# Designing a minibinder against a putative pyridoxamine 5'-phosphate oxidase domain

A tryptophan on a surface helix was the landmark of this site, with other aromatic and aliphatic side chains around it and a strand nearby. The target was a protein from unclassified Oscillospiraceae containing a putative pyridoxamine 5'-phosphate oxidase domain, and the binder was a helical miniprotein of 86 residues.

Target sequence: MAFSISPEAAQAIRDKESVKIVATIGKEGIPHAAVKDSLKVLDDGTLAFYELLETSQTQKNLVYSIWFNKYVSVTVVTKDGRSYQLKGIPRRAVVAGRRFLKAYEEVQRTLGPDADLSAIWLIRPELEREGTYRVRREEEEALHPYELHVDRIAKEEYR

Starting binder: MTEEEFLSENWSEADERAKLVVVKLADAYGVPLELLKAKYRQGHTPKQLYKLARAARNDDDDDEDGEEEIDSYIQQLEMAAEDEQQ

Modelled complex:
């Protein structure tokens, strides 16, 4: 069963003004969320981001996830309020080769010559969810009309 | 007890670092990650896995300086994992 990121979510990820958050859980089940400004979509639809710190909680949780096939969640929120959630299992930590060298050089240009790069984490997205309130509200009203109890209680026809 | 349950029960900070080393070795030396994971589960240490991955490397060494830096980096991670187990 083939999955691909929607064009809208991919565009949101490529937008430099978007907030991009990676959420992970380790062995203790405690959620950890961190902004990953480097998040991008590769040509094959793989999600990639740079982990700069060797001992970060994000990396510890990614190690747990890649070892035990656990999902991570990526949230992207655009400046105009659109929201997308993507979920997948980490597949690889890139630490060498041309892709790593280019990312290492980018990190140094952006953060200075003392900055380091621990890994580029690759996540294959498998699930996407629309998170934009207006869209979600329309779905709620269409699929679950009887769950708006407050409106029904206030309506004259229920008195 | 399943293998996943056993590994979860024995997950320590030192073991966590060892598992990171395994993931990085697979990419650095082009060895299938599932192979290295299996050997780790069989009791191979990160140092043993480093030596196996290095020996299994099958390329022409077109970038000697890059390889040396990667090898040194991986060895530093391996030594850090060993020190924490003491």
């Amino acid at each position: 069963m083939a999955f691909s990121i929607s064009p809208e979510a991919a565009q949101a990820i490529r937008d430099k003004e978007s907030v991009k958050i990676v959420a992970t859980i380790g062995k203790e089940g405690i959620p950890h969320a961190a902004v990953k400004d480097s998040l991008k979509v590769l040509d094959d639809g793989t999600l990639a981001f740079y982990e700069l710190l060797e001992t970060s909680q994000t990396q510890k949780n990614l190690v747990y996830s890649i070892w035990f096939n656990k999902y991570v969640s990526v949230t992207v929120v655009t400046k105009d309020g659109r929201s997308y959630q993507l979920k997948g299992i980490p597949r690889r930590a890139v630490v060498a080769g041309r892709r790593f060298l280019k990312a290492y050089e980018e990190v140094q240009r952006t953060l200075g010559p003392d900055a380091d790069l621990s890994a580029i984490w690759l996540i294959r997205p498998e699930l996407e969810r629309e998170g934009t309130y207006r869209v979600r509200r329309e779905e709620e009203e269409a699929l679950h009309p009887y769950e708006l109890h407050v409106d029904r209680i206030a309506k004259e026809e229920y008195r | 007890m399943t293998e996943e349950e056993f590994l979860s029960e024995n997950w320590s900070e030192a073991d966590e670092r060892a598992k990171l080393v395994v993931v990085k070795l697979a990419d650095a030396y082009g060895v299938p990650l599932e192979l290295l994971k299996a050997k780790y589960r069989q009791g191979h240490t990160p140092k043993q896995l480093y030596k196996l991955a290095r020996a299994a490397r099958n390329d022409d060494d077109d970038d000697e300086d890059g390889e040396e830096e990667i090898d040194s980096y991986i060895q530093q991670l391996e030594m850090a994992a060993e020190d924490e187990q003491q």

All structures and binding changes here were computed by a model, and none was measured. Each mutant was built on the current lead, meaning the best design up to that point, and compared with it. Changes always refer to the binder.

## The target helix around Trp67

The first mutant, p.Leu33Lys, replaced a leucine in the binder's third helix that rested against target Ile66. In this variant, the predicted interaction was greatly weakened, and the starting design remained the lead. The model could not place the binder with confidence. Lysine probably suited this spot poorly because it brought a charge up against a hydrocarbon side chain.

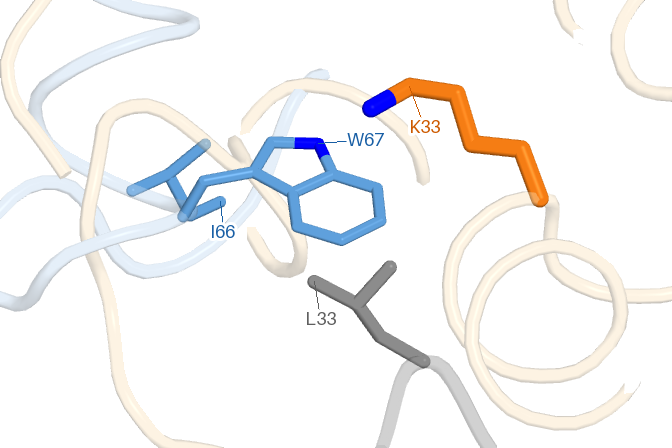
Binder p.Leu33Lys laid onto the earlier pose near target Ile66 and Trp67, with the old side chain gray, the new one orange and target residues blue. The close-ups each come from a single predicted structure, whose polar contacts are dashed; the text goes by what most predictions agree on, which may be fewer bonds.

In the binder's first helix, p.Leu7Glu changed a residue that leaned on target Phe68. Predicted binding improved, and this mutant became the current lead. Glu7 still lay against Phe68 and added a hydrogen bond to target Trp67. Binder Ser8 now reached target Tyr64 and Phe68, and binder Trp11 reached Trp67, although binder Lys19 and Lys37 lost backbone hydrogen bonds. Glutamate's methylenes likely preserved the packing while its tip supplied a polar partner.

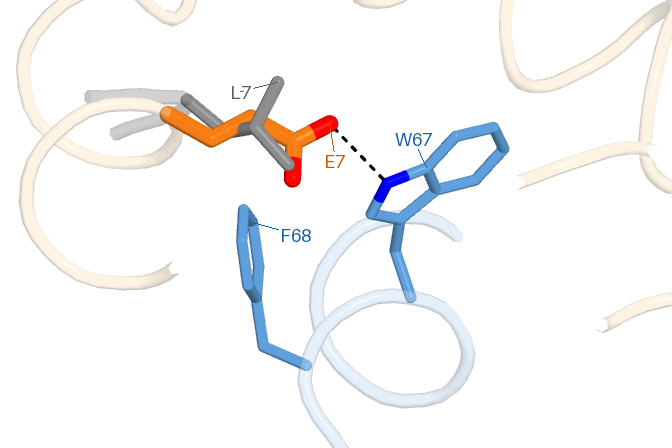
Binder p.Leu7Glu beside target Trp67 and Phe68.

## Contacts from the binder's later helices

The p.Glu84Asn change replaced a fifth-helix glutamate that hydrogen-bonded to target Thr55 and formed a salt bridge with target Lys60. Introducing it left the predicted affinity about the same, so it was not kept. Asn84 found no lasting partner, while binder Glu7 picked up packing against target Trp67. The interactions of Glu84 were apparently dispensable.

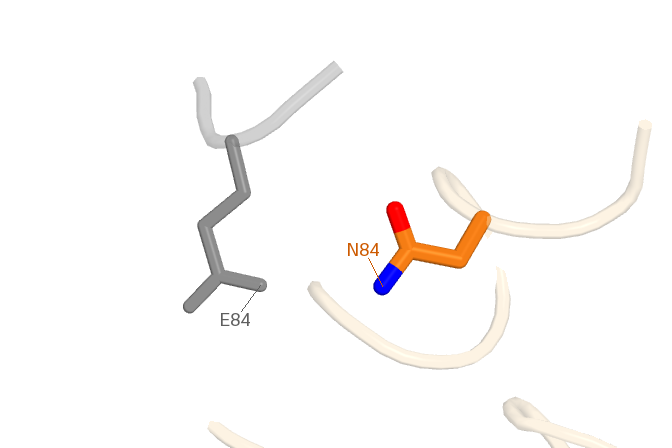
Binder p.Glu84Asn, with the old binder laid onto the new pose and no target residue close enough to draw.

Next came p.Tyr40Asp/p.Leu77Phe. Binder Tyr40 sat against target Trp67, while Leu77 only grazed target Glu54 and Thr55. My read of the prediction was probably no real difference in affinity, and the lead stayed. Asp40 still touched Trp67, and Phe77 made no consistent contact. Binder Glu9 gained a backbone hydrogen bond to target Lys27, while binder Tyr73 and Glu84 lost interactions. An aromatic ring at 40 seemed optional, though opposing effects could have cancelled.

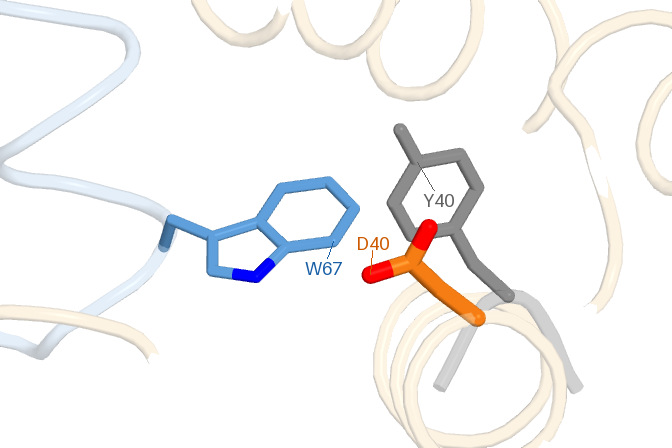
Binder p.Tyr40Asp against target Trp67.

## The target strand at Arg92

The pair p.Glu7Asp/p.Asp27Glu shortened one acid and lengthened another. Binder Glu7 touched target Trp67 and Phe68. Binder Asp27, in the second helix, formed a salt bridge with target Arg92, lay along Ala93, Val94 and Val95, and hydrogen-bonded to the Val95 backbone. In this variant, the modelled interaction was much weaker, and the pair was dropped. No reliable binding arrangement emerged. Both charges were conserved, so side-chain reach probably mattered, at either position or both.

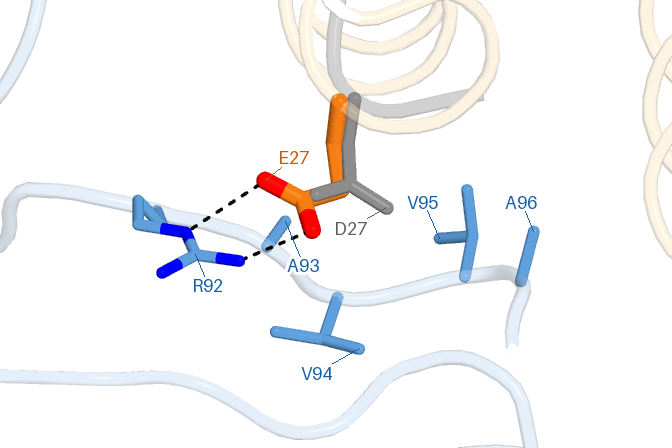
Binder p.Asp27Glu beside target Arg92 through Ala96.

The single change p.Asp27Ile put a branched hydrocarbon where the aspartate had engaged target Arg92 and the Val95 backbone. Predicted binding worsened sharply, and the lead was retained. The binder's position again became uncertain. Isoleucine might look suitable beside alanine and valines, but it can neither pair with arginine nor accept a hydrogen bond through its side chain, which likely explained the loss.

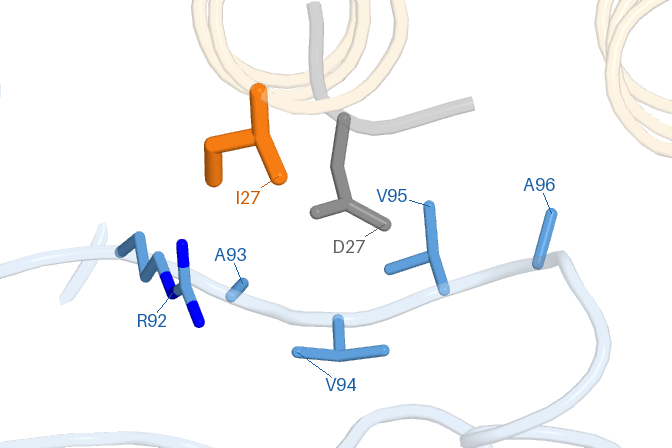
Binder p.Asp27Ile near target Arg92 through Ala96.

With p.Asp27Gly/p.Tyr73Trp, the same aspartate lost its side chain, and a binder tyrosine that packed and hydrogen-bonded against target Glu54 grew larger. Introducing the pair decreased the predicted affinity, so it was discarded. Gly27 made a backbone hydrogen bond to target Arg92, and Trp73 only brushed Glu54. Binder Val23 reached target Trp121, while binder Glu84 lost its salt bridge. The missing carboxylate was a plausible cause, but losing the tyrosine hydroxyl or putting flexible glycine in a helix could also have contributed.

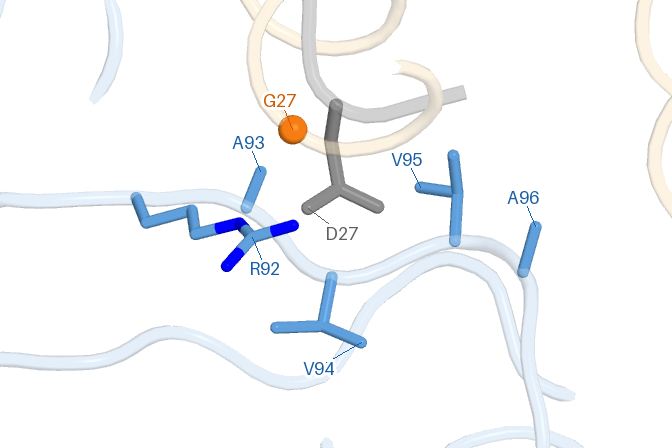
Binder p.Asp27Gly alongside target Arg92 through Ala96.

The mutant p.Asp27Ala/p.Glu84Arg trimmed the aspartate facing target Arg92 and reversed the charge facing target Lys60. I read the computed result as a probable large loss in affinity, leaving the lead in place. Ala27 barely reached target Ala93, and Arg84 had no stable partner. Since asparagine had been tolerated at 84, I suspected position 27, although repulsion between Arg84 and Lys60 could not be excluded.

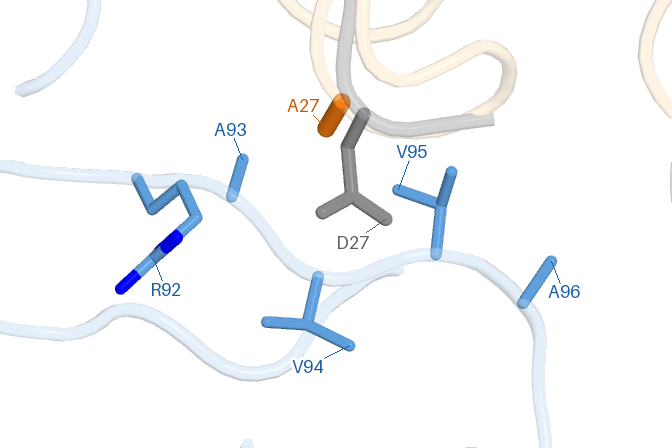
Binder p.Asp27Ala next to target Arg92 through Ala96.

## The target helix from Lys60 to Phe68, and the Lys27 loop

In p.Glu16Met/p.Leu49Ile, binder Glu16 had lain against target Lys60, whereas Leu49, in the fourth helix, had no regular target contact. The predicted interaction was strengthened, and both changes entered the current lead. Met16 packed against Lys60, and Ile49 stayed out of the interface. Binder Glu13 gained a salt bridge to Lys60, while binder Trp11 left target Trp67. Methionine may have suited the lysine's hydrocarbon stem while Glu13 took its charge, but neither change was tested alone.

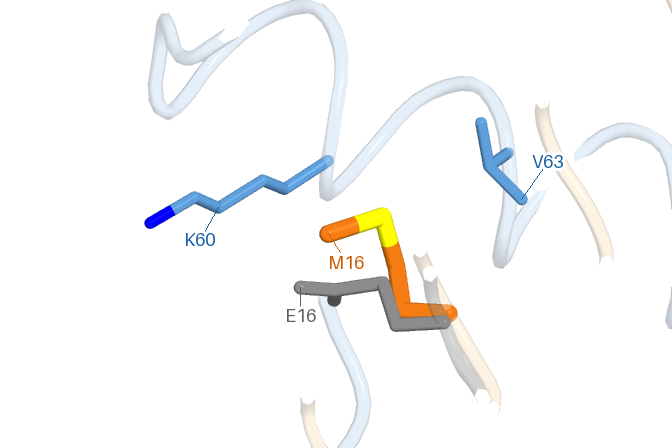
Binder p.Glu16Met near target Lys60 and Val63.

Then came p.Ser8Asn/p.Trp11His. Binder Ser8 hydrogen-bonded to target Tyr64 and touched Phe68, and the loop residue Trp11 spread across target Lys27, Val63, Tyr64 and Phe68. Predicted binding held about level, and the pair was not adopted. Asn8 disengaged, while His11 made a backbone hydrogen bond to Lys27. Binder Met16 moved from target Lys60 to Tyr64, and binder Glu7 lost its hydrogen bond to target Trp67. The new contacts may have offset the lost packing.

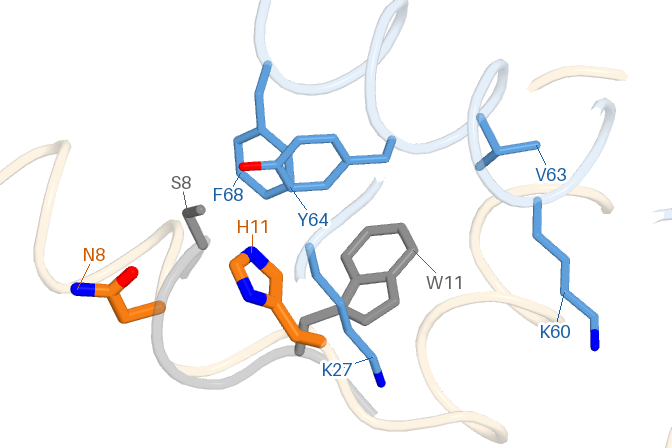
Binder p.Trp11His and p.Ser8Asn with target Lys27, Lys60, Val63, Tyr64 and Phe68.

The pair p.Lys19Met/p.Leu33Phe altered binder residues resting on target Trp67 and Ile66, respectively. Introducing it lowered the predicted affinity, and the lead was unchanged. Met19 touched target Val63, Trp67 and Phe68, with a backbone hydrogen bond to Trp67, and Phe33 touched Ile66 and Trp67. Binder Phe6 moved onto Trp67 and Phe68, while binder Glu7 lost its hold on both and Ser8 left Phe68. The added hydrophobic contacts did not explain the decline.

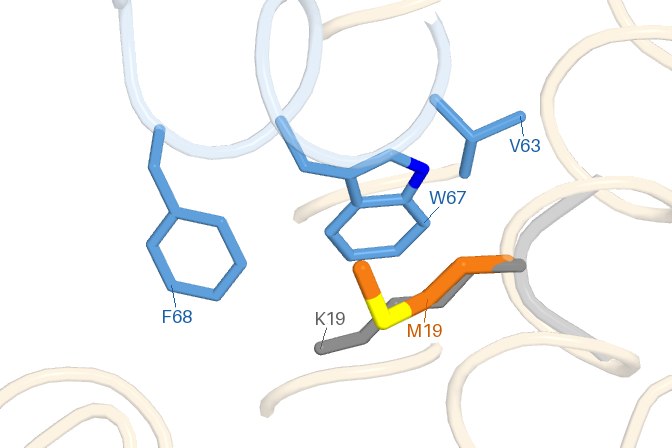
Binder p.Lys19Met against target Val63, Trp67 and Phe68.

The change p.Glu9Met affected a binder loop residue that only skimmed target Lys27. My reading of the model was probably no real difference in affinity, and Glu9 stayed. Methionine skimmed Lys27 just as lightly, so this position was likely too peripheral for the swap to matter.

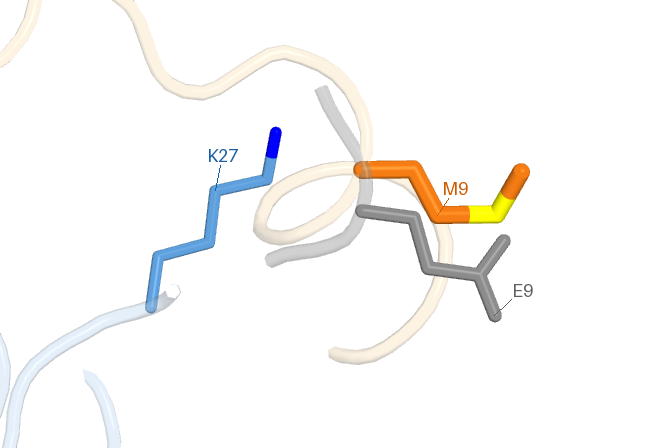
Binder p.Glu9Met near target Lys27.

## Across the strand and the aromatic patch

In p.Asp27Asn/p.Glu84Asp, the binder's partner for target Arg92 became neutral, and Glu84, by now without a steady target contact, was shortened. The predicted interaction was severely weakened, so neither change was kept. Asn27 still lay along target Ala93 and Val94 and hydrogen-bonded to the Val95 backbone, but the salt bridge was gone. Asp84 remained unengaged. Asparagine is nearly aspartate's shape, so this suggested that the charge at 27 mattered, with the caveat that two residues changed.

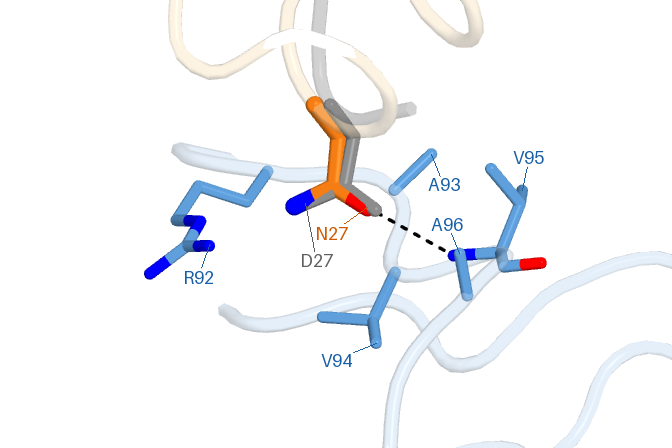
Binder p.Asp27Asn beside target Arg92 through Ala96.

The mutant p.Trp11His/p.Lys19Met combined changes previously tried with other partners. Binder Trp11 covered target Lys27, Val63, Tyr64 and Phe68, and Lys19 lay on target Trp67. Computed binding improved, making this the current lead. His11 formed a backbone hydrogen bond to Lys27 and touched Phe68. Met19 packed against Trp67 and Phe68, with a backbone hydrogen bond to Trp67.

Binder Phe6 joined those same rings, and binder Glu7 traded its Trp67 hydrogen bond for a salt bridge to target Lys70. Binder Ser8 and Met16 let go of target Phe68 and Lys60, respectively. Uncharged, flexible methionine plausibly suited the aromatic surface, and the smaller histidine may have let it settle there, but the credit belonged to the pair.

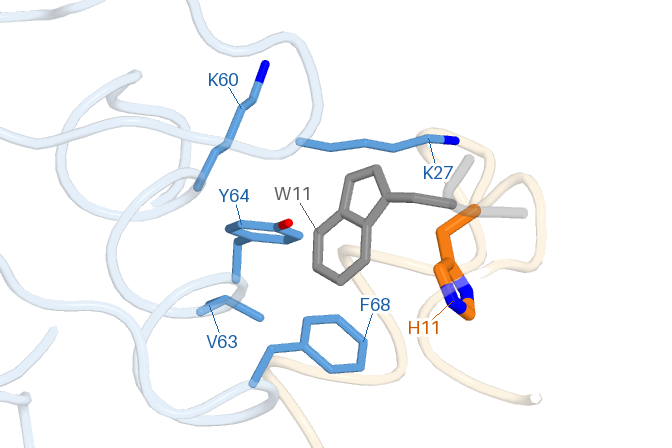
Binder p.Trp11His among target Lys27, Lys60, Val63, Tyr64 and Phe68.

Next, p.Glu7Ile/p.Val23Trp replaced the binder glutamate touching target Phe68 and Lys70, along with a valine set against target Ile66. Introducing these changes greatly decreased the predicted affinity, and they were rejected. The model gave no trustworthy placement. Tryptophan may have been too bulky for valine's space, and isoleucine could not keep the salt bridge, but the effects were not separated.

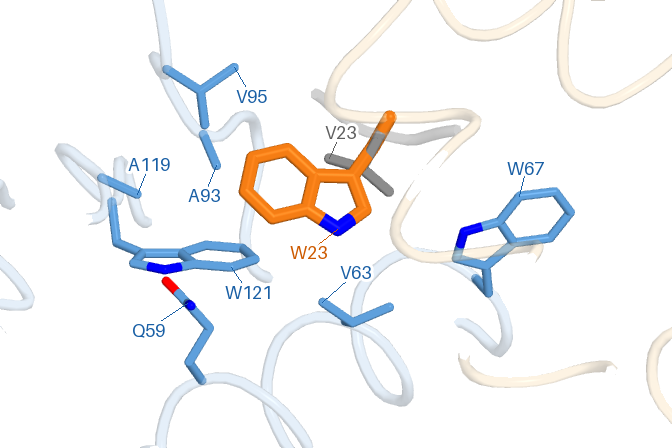
Binder p.Val23Trp with target Gln59, Val63, Trp67, Val95 and Trp121.

The pair p.Val22Ala/p.Asp27Ala trimmed the binder valine against target Trp67 and the aspartate against the Arg92 strand. I took the prediction as a probable major loss in affinity, and the lead stood. No dependable complex was modelled. The result fit the other Asp27 replacements, so it said little about Val22 itself.

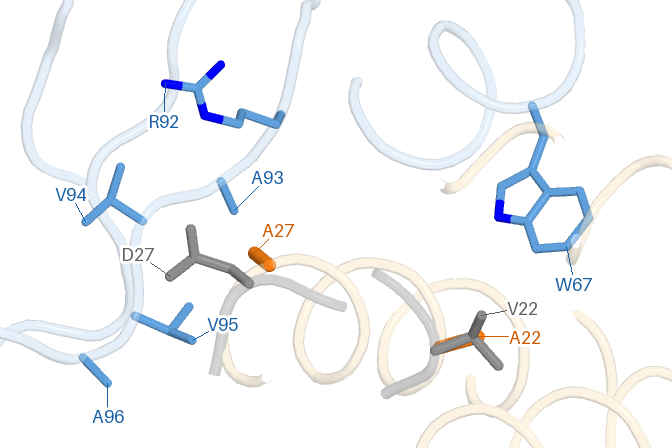
Binder p.Asp27Ala and p.Val22Ala near target Trp67 and Arg92 through Ala96.

On its own, p.Leu33Phe enlarged the binder leucine resting on target Ile66. In this variant, the predicted interaction was weakened, and Leu33 was retained. Phe33 touched both Ile66 and Trp67, and binder Tyr73 and Leu77 gained contacts with target Glu54, but binder Lys37 lost its hydrogen bond to the Ile66 backbone. The ring may have nudged the third helix out of position. It might also have caused the earlier decline when paired with Met19.

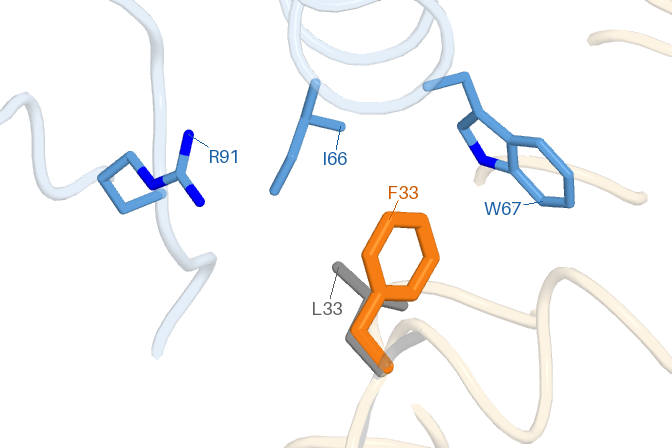
Binder p.Leu33Phe near target Ile66, Trp67 and Arg91.

## The whole interface

The best design carried p.Leu7Glu/p.Trp11His/p.Glu16Met/p.Lys19Met/p.Leu49Ile. It had a confidently modelled interface and was predicted to bind far better than the start.

Final binder: MTEEEFESENHSEADMRAMLVVVKLADAYGVPLELLKAKYRQGHTPKQIYKLARAARNDDDDDEDGEEEIDSYIQQLEMAAEDEQQ

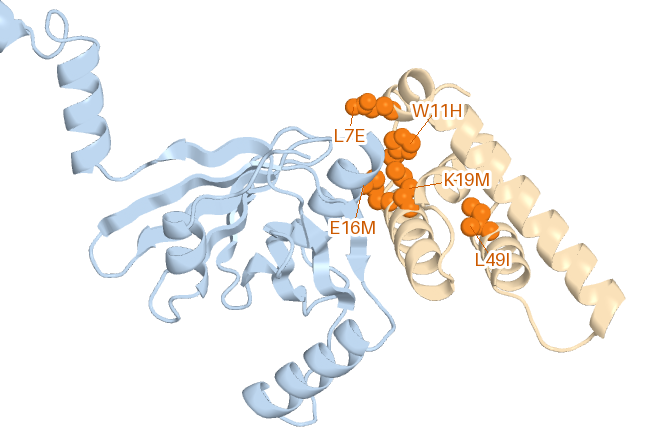
The final complex, with the target pale blue, the binder pale orange and side chains that differ from the start shown as orange spheres.

The predictions most clearly favored aspartate at binder position 27, a short acid able to meet both target Arg92 and the Val95 backbone. Every mutant replacing it fared worse, though only isoleucine was tried alone. Binder Lys24 linked target Glu54, Val95 and Ser118 nearby, but was never varied.

On the target helix, the predictions favored moderate-sized hydrophobic side chains: binder Leu33 and Val23 against Ile66, Met16 and Leu20 around Val63, and Met19 and Val22 against Trp67, with Phe6 also covering the aromatic rings. Around that patch, they favored binder Glu7 near target Lys70, Glu13 near Lys60, and His11, together with Met19, near Lys27. Several of these preferences rested on paired changes or modelled contacts alone.

Binder positions 9, 40, 77 and 84 looked more forgiving. The predictions argued against altering the charge or reach of Asp27, against lysine or phenylalanine at 33 and, less certainly, against a bulky ring at 23.